Client: My target is a LuxR family transcriptional regulator from Bacteroidota: MMKTKKEIKDEYKLKKFPIGVFQIRNTINNKVFIDSSIDLDSIWNRHRFQLNFGIHTNKNLQKEWKQFGEENFVYEILSTLKQDTETAKRVNYDKEAKELALMIIEDIQPYGENGYM

My starting design is an 89-residue minibinder: MPRRSRSEEERRRELEREIAKVLARFIMRKLDEYIEEKGLGHLGEKGLMKLALGAQGAFIDEDDPIADDVDEELEEYVKRKAEELRRRR

In silico complex, binder last:
């Protein structure tokens, strides 16, 4: 039986993406860029493409990406928010992940010599 | 493909402990709001611990590497919160 276009879309919509907070870290100087994502599996590729094409919105990260080269940066997940079906109906995970990211940024202080923010 | 060095492993473990403290504070904020909203100021330490573990389970998978560190922080919170609530009576 061939799958309909709607069935294909519904299967994709049932897919859960990990949600939470990540950092991109320069392994030479340990400076970090910290942000949240509703899809921790895809956000690294998006950042890498933007940085390689020279169109990243964070100017400090873009500059050091060019200076140090991609091979000296790592992607690290800092926290993943649990998702269950019943909680997902009542929880705005984008909002919660952003709030958690702000609290992590407040703790880590990724400014100046410590980061790109 | 080179593996993470011992220095990188130590850095990561220290970072995990730091993140666990922040995540615990995030959960504590949610707990404080819930206790006020539901009028649960009568709970003692045992009741608060059940509530805290439930809140942790809503946000953290049990196999998350930081889960034990978060548990430690929440245990300290429960003791402080129980004392706070007792004084308010």
């Amino acid at each position: 039986m061939m799958k309909t276009k709607k069935e294909i879309k519904d299967e994709y919509k049932l897919k859960k993406f990990p949600i939470g907070v990540f950092q991109i870290r320069n392994t030479i100087n340990n400076k970090v860029f910290i942000d949240s994502s509703i899809d921790l599996d895809s956000i690294w590729n998006r950042h890498r493409f933007q940085l390689n094409f020279g169109i990243h919105t964070n100017k400090n990260l873009q500059k050091e990406w060019k200076q140090f080269g991609e091979e000296n940066f790592v992607y690290e997940i800092l926290s993943t928010l649990k998702q269950d079906t019943e909680t997902a109906k009542r929880v705005n995970y984008d909002k919660e992940a952003k709030e958690l990211a702000l609290m992590i940024i407040e703790d880590i202080q990724p400014y100046g010599e410590n980061g790109y923010m | 493909m080179p593996r993470r060095s011992r220095s990188e492993e130590e850095r990561r473990r220290e970072l995990e402990r730091e993140i666990a403290k922040v995540l615990a504070r995030f959960i504590m904020r949610k707990l404080d709001e819930y206790i006020e909203e539901k009028g649960l100021g009568h709970l003692g330490e045992k009741g608060l611990m059940k509530l805290a573990l439930g809140a942790q389970g809503a946000f953290i998978d049990e196999d998350d590497p930081i889960a034990d560190d978060v548990d430690e922080e929440l245990e300290e919170y429960v003791k402080r919160k129980a004392e706070e609530l007792r004084r308010r009576r």

How does it sit on the target?

Consultant: It has no reliable placement. All structures here are predictions, and the binding verdicts are computed from them, not measured.

Client: Binder Pro2 lies in a loop. If I introduce P2S, does predicted binding go down?

Consultant: Yes, it drops. The binder still has no dependable pose, so no contacts explain why.

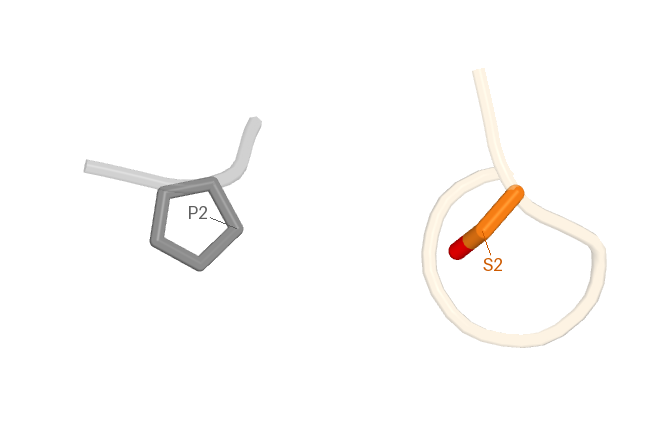
P2S, with the old binder laid onto the new pose, old side chain gray and new orange; target residues, blue in close-ups, are too distant to appear. Throughout, dashed lines are the polar contacts of just the one model drawn; a bond that most other predictions lack is treated as absent in the text.

Client: Binder Gly57 and Phe59 sit in helix 2, without established contacts. What is the predicted verdict on G57A+F59Y: tighter, looser or the same?

Consultant: Much tighter, making it the best design so far. The binder now has a clear pose, with Ala57 and Tyr59 both making backbone hydrogen bonds to Lys82 in a target loop. Alanine may steady the helix better than flexible glycine, but neither replacement can be credited alone.

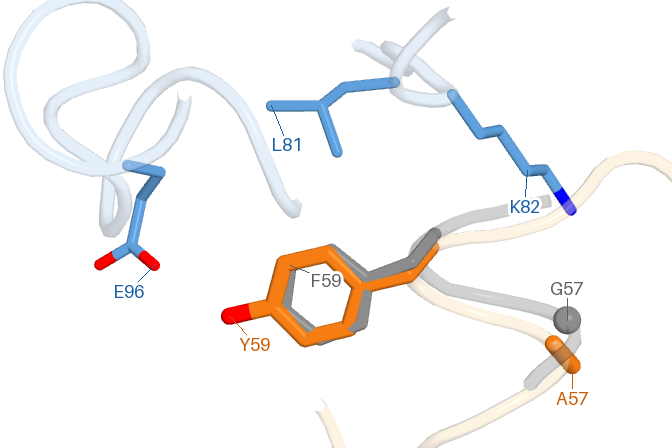
G57A+F59Y beside target Leu81, Lys82 and Glu96.

Client: I keep both. In binder helix 1, Leu15 rests against target Leu78, and Arg29 against target Met103. Is L15Y+R29D predicted to bind worse than the best design so far?

Consultant: Yes, far worse, and the pose becomes uncertain. Tyrosine may be too bulky beside target Leu78, while aspartate shortens the side chain and brings negative charge toward an acidic target helix. Either could be responsible.

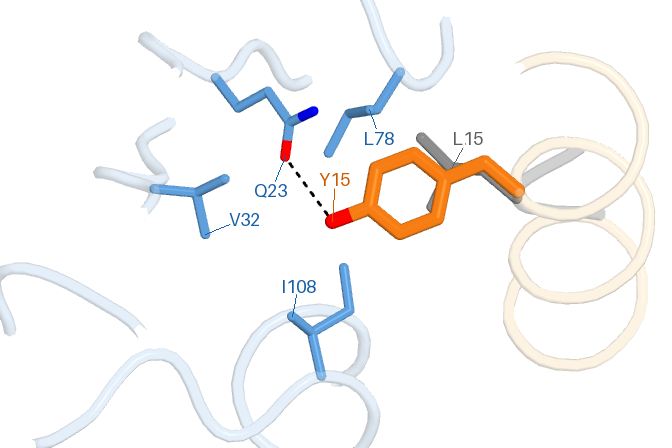
L15Y beside target Gln23, Val32, Leu78 and Ile108.

Client: Also in helix 1, binder Phe26 lies against target Glu96, Glu99, Leu100 and Met103, and binder Lys30 forms salt bridges with both glutamates. Does F26M+K30Y gain or lose predicted affinity?

Consultant: It loses a great deal, leaving no trustworthy placement. Giving up a broad, rigid ring and a complementary positive charge together probably undermines this patch.

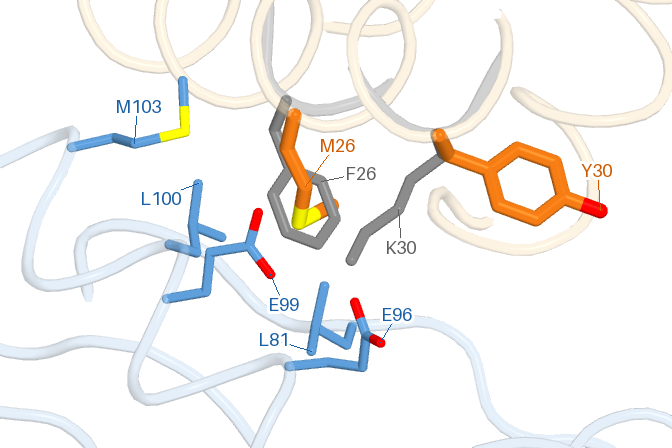
F26M+K30Y, laid onto the earlier pose, with target Leu81, Glu96, Glu99, Leu100 and Met103.

Client: Binder Ile19, in helix 1, meets target Leu78 and Ile104. If I introduce I19W+F26R, also replacing that ring, does modelled binding fall?

Consultant: Yes, sharply, and the binder finds no definite pose. Tryptophan may crowd a site that fits isoleucine, and arginine may suit target Leu100 and Met103 poorly despite the neighboring acids.

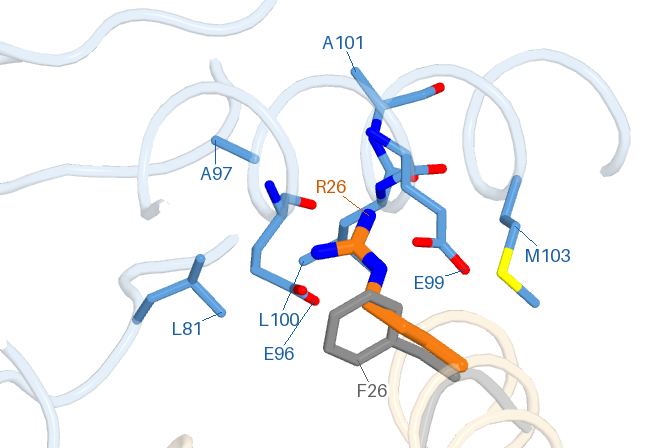
F26R, laid onto the earlier pose, with target residues including Glu96, Glu99, Leu100 and Met103.

Client: In helix 1, binder Arg12 hydrogen-bonds to the backbone of target Ile77, and binder Glu18 touches the similarly charged target Asp107. What is the predicted verdict on R12Y+E18N?

Consultant: Looser. Tyr12 hydrogen-bonds to target Arg25 and Glu76 and leans on the latter, while Asn18 only grazes Asp107. Binder Glu8 loses its salt bridge to target Arg25, and binder Leu15 leaves target Leu78. Those losses may outweigh the new bonds and reduced repulsion.

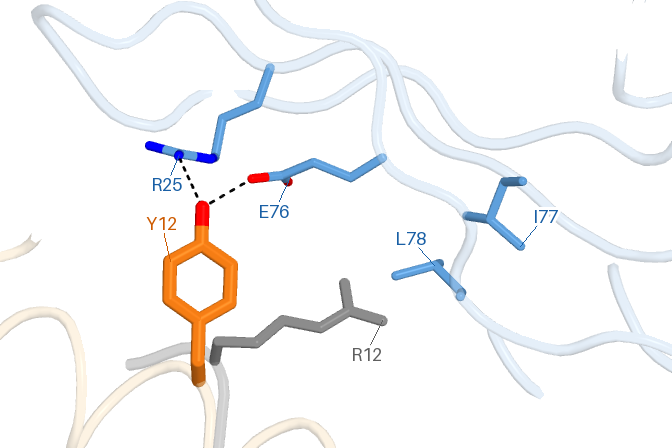
R12Y beside target Arg25, Glu76, Ile77 and Leu78.

Client: The binder's own Arg25, in helix 1, brushes target Met103 and Asp107. Is R25I expected to bind worse than the best design so far?

Consultant: Yes, it is worse, although isoleucine settles against target Met103. A positive charge near target Asp107 may be worth more than the added nonpolar contact.

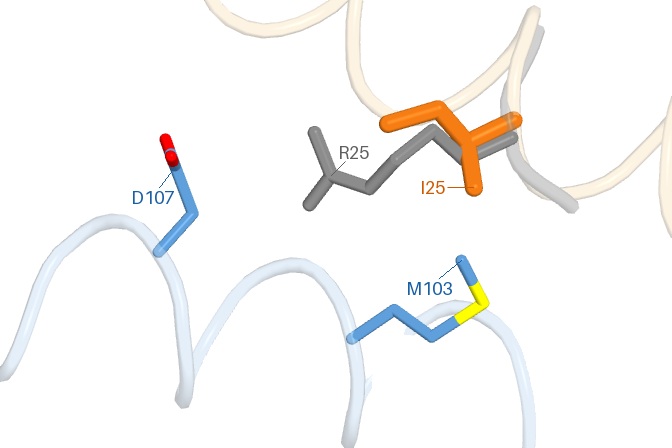
R25I beside target Met103 and Asp107.

Client: Binder Tyr59 shares a backbone-to-backbone hydrogen bond with target Lys82. Tell me whether Y59W gains or loses affinity.

Consultant: It gains predicted affinity and becomes the best design so far. Trp59 keeps that bond and adds packing against target Leu81, Val91 and Glu96. Its larger ring system apparently reaches surface that tyrosine leaves uncovered.

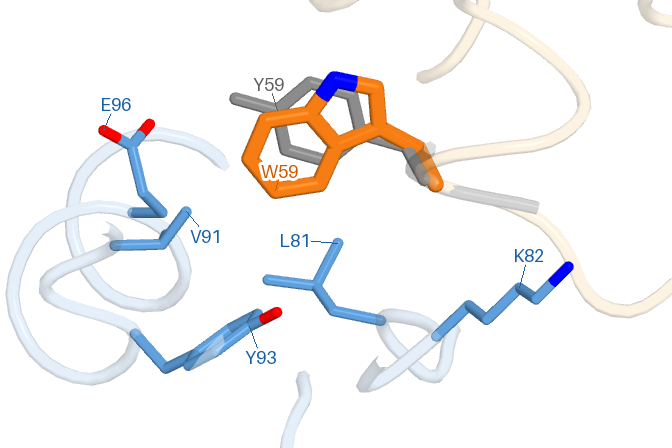
Y59W beside target Leu81, Lys82, Val91, Tyr93 and Glu96.

Client: Trp59 stays, then. Binder Gln56, in helix 2, has no persistent target contact. If I add Q56K, does predicted binding go down?

Consultant: Yes, it drops. Lysine finds no lasting partner either, so the contacts leave this unexplained.

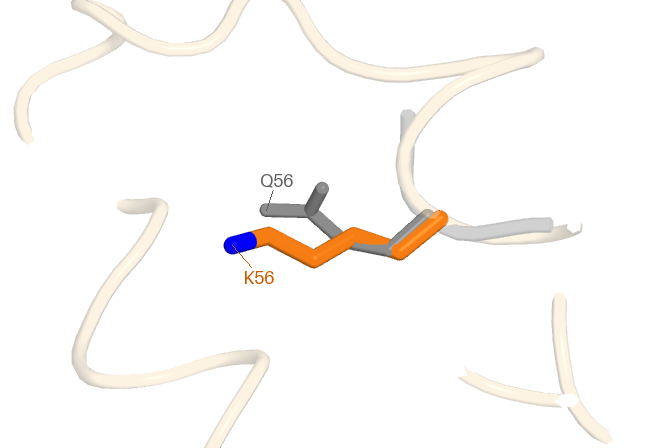
Q56K, with no target residue near enough to draw.

Client: Binder Arg11, in helix 1, forms a salt bridge with target Glu76 and lies against target Arg25 despite their like charges. Binder Arg25 skims target Met103. Is R11G+R25S tighter, looser or the same?

Consultant: Looser, by prediction. Gly11 holds no contact, Ser25 still skims target Met103, and binder Leu15 comes off target Leu78. The missing salt bridge and glycine's tendency to loosen helices could both contribute, as could the charge lost at binder position 25.

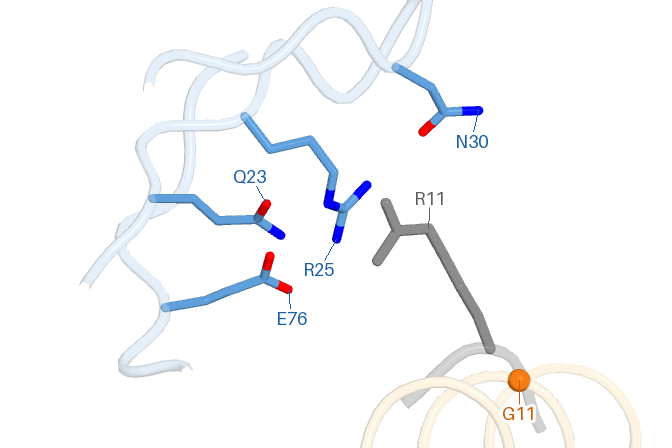
R11G beside target Gln23, Arg25, Asn30 and Glu76.

Client: Binder Trp59 covers target Leu81, Val91 and Glu96, while binder Asp71, in helix 3, has no stable target partner. Is W59F+D71R predicted to be worse than the best design so far?

Consultant: Yes, much worse. Phe59 retains the backbone bond to target Lys82 but loses the packing, and Arg71 gains no contact. That fits a preference for the larger ring, though the charge reversal may also matter.

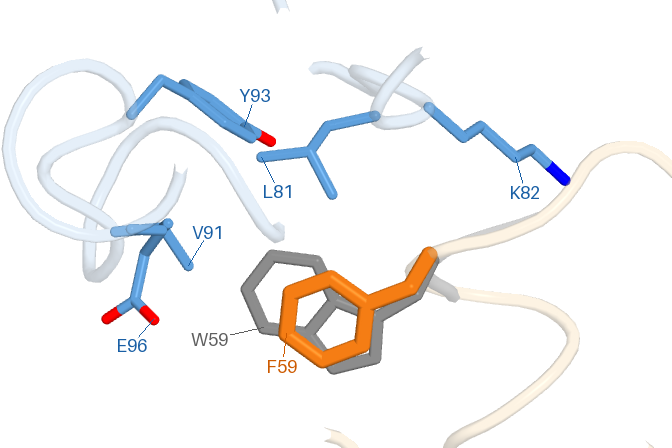
W59F beside target Leu81, Lys82, Val91, Tyr93 and Glu96.

Client: Binder Asp63 sits in a loop without consistently touching the target. Does D63G gain or lose affinity?

Consultant: It loses heavily in the predictions. Glycine makes no steady contact either, so the interface offers no explanation. A more flexible loop is one possibility.

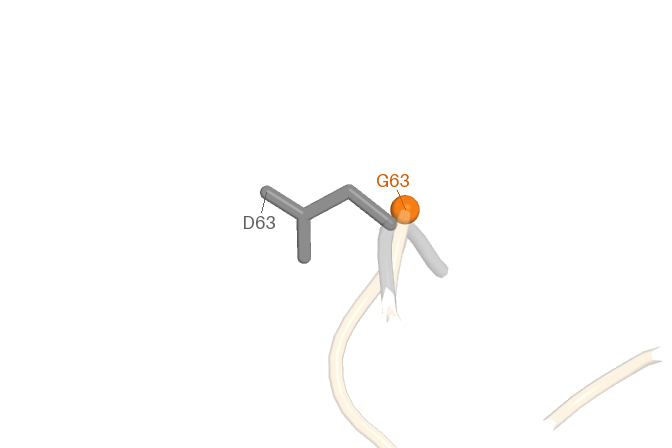
D63G, with no target residue near enough to draw.

Client: Binder Ala58, in helix 2, grazes target Lys82, and binder Asp69, in helix 3, has no regular target contact. If I introduce A58V+D69E, does computed binding go down?

Consultant: No, it goes up, and this becomes the best design so far. Val58 lightly touches target Lys82 and Thr87, while Glu69 stays unengaged. So small a contact change hardly explains the gain, which could come from either replacement.

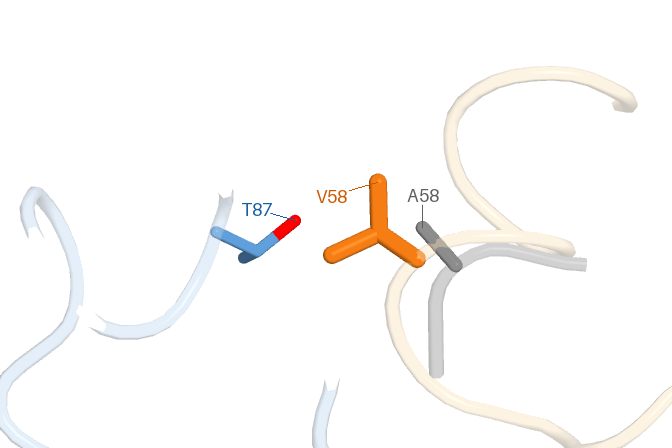
A58V beside target Thr87.

Client: I carry both forward. Binder Phe26 now rests on target Glu99, Leu100 and Met103, and Val58 has those light contacts. What is the predicted verdict on F26A+V58A?

Consultant: Far looser, with no convincing pose. Alanine probably leaves a gap where the ring sits, although the variant also undoes part of the preceding change.

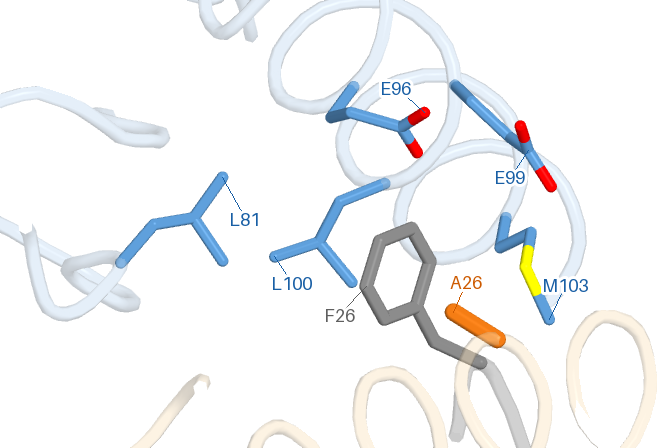
F26A, laid onto the earlier pose, with target Leu81, Glu96, Glu99, Leu100 and Met103.

Client: In helix 1, binder Glu8 pairs with target Arg25, and binder Val22 nestles against target Met103, Ile104 and Asp107. Is E8L+V22A expected to bind worse than the best design so far?

Consultant: Yes, far worse. Leu8 loses the salt bridge. Ala22 still meets target Met103 and Ile104 and makes a backbone hydrogen bond with Asp107. Binder Arg25 gains bonds to target Glu106 and the Met103 backbone, while binder Phe26 trades target Met103 for Leu81. The lost charge pair or a shifted helix may be to blame.

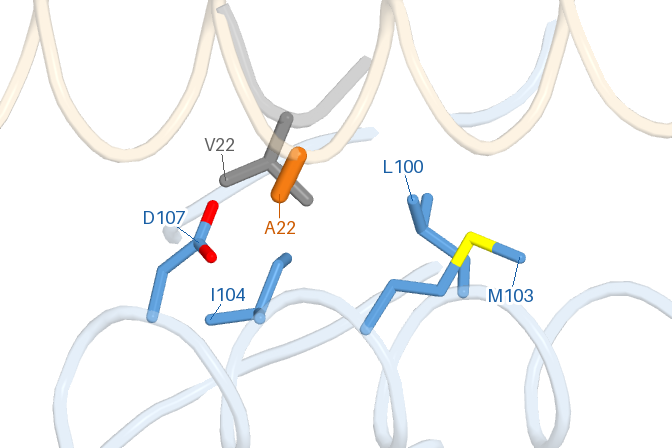
V22A beside target Leu100, Met103, Ile104 and Asp107.

Client: Binder Arg11 engages target Arg25 and Glu76, and binder Phe26 covers target Glu99, Leu100 and Met103. Tell me whether R11H+F26N gains or loses predicted affinity.

Consultant: It loses a lot, and its placement is unresolved. Histidine, shorter and mostly neutral, probably cannot keep the salt bridge, and small, polar asparagine seems a poor match for the nonpolar patch.

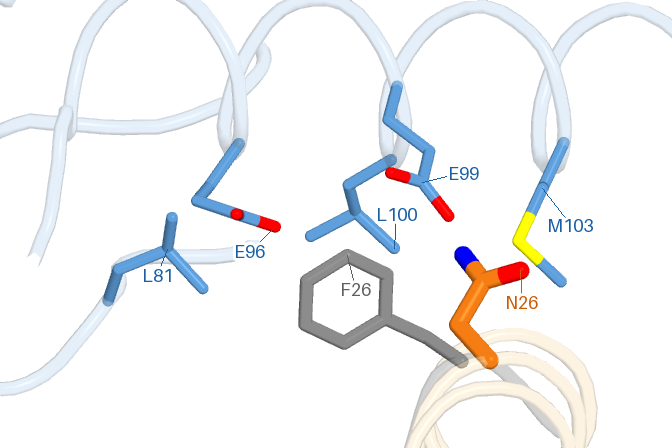
F26N, laid onto the earlier pose, with target Leu81, Glu96, Glu99, Leu100 and Met103.

Client: Binder Arg29 shares that patch with Phe26, pairing with target Glu99 and lying on Met103. If I introduce F26Y+R29Y, does predicted binding fall?

Consultant: Yes, steeply. Tyr26 stays against target Leu100 and Met103 and hydrogen-bonds to Glu96, but Tyr29 scarcely reaches target Glu99. Losing arginine's salt bridge and packing may be the cost, or the hydroxyl at binder position 26 may fit badly.

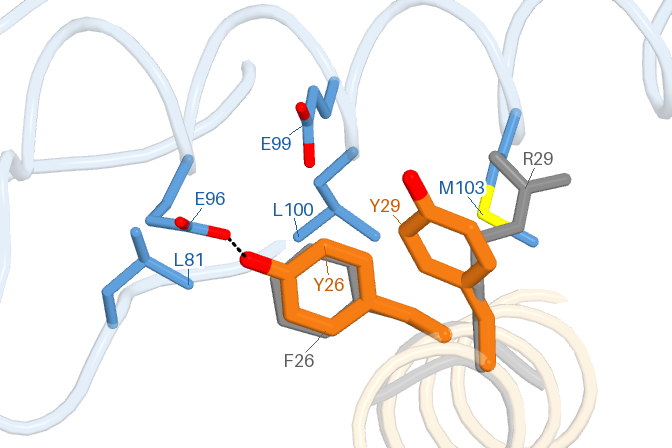
F26Y+R29Y beside target Leu81, Glu96, Glu99, Leu100 and Met103.

Client: Binder Ala57 has its backbone bond to target Lys82, and Phe26 occupies the same patch as before. Is F26I+A57I predicted to be tighter, looser or the same?

Consultant: Much looser, without a credible pose. Isoleucine branches close to the backbone, so it may fail to mimic the flat ring at binder position 26, or crowd position 57.

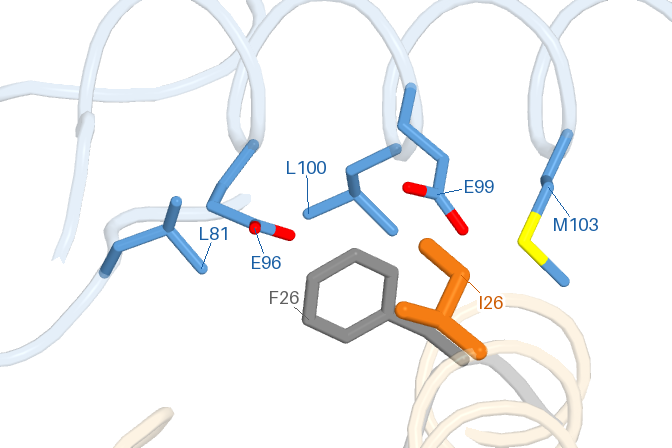
F26I, laid onto the earlier pose, with target Leu81, Glu96, Glu99, Leu100 and Met103.

Client: Which design is best overall?

Consultant: The one carrying G57A+A58V+F59W+D69E, which has a confidently modelled interface and is predicted to bind far better than the start: MPRRSRSEEERRRELEREIAKVLARFIMRKLDEYIEEKGLGHLGEKGLMKLALGAQAVWIDEDDPIADEVDEELEEYVKRKAEELRRRR

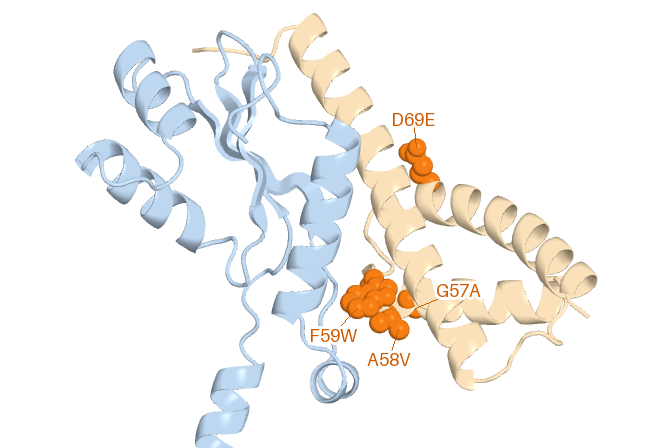
The final complex, target pale blue and binder pale orange, with side chains that differ from the start as orange spheres.

Client: What does this target want from a binder?

Consultant: The predictions favor a nonpolar stripe on helix 1, where binder Leu15, Ile19, Val22, Leu23 and Phe26 cover target Leu78, Leu100, Met103 and Ile104. Complementary charges flank it. At one end, binder Glu8 and Arg11 pair with target Arg25 and Glu76, and binder Arg12 bonds to the target Ile77 backbone. At the other, binder Arg25, Arg29 and Lys30 meet target Asp107, Glu99 and Glu96.

On helix 2, they favor tryptophan at position 59, the only replacement predicted to help on its own. Small Ala57 joins it in backbone bonding to target Lys82, which binder Asp61 also touches. Binder Val58 and Glu69 are supported only as a pair.

They argue against stripping those charges, resizing the stripe's side chains, or putting glycine at binder position 63 or lysine at 56. Every variant replacing binder Phe26 is predicted to bind far worse, so keeping it is prudent, although each also carries a second replacement.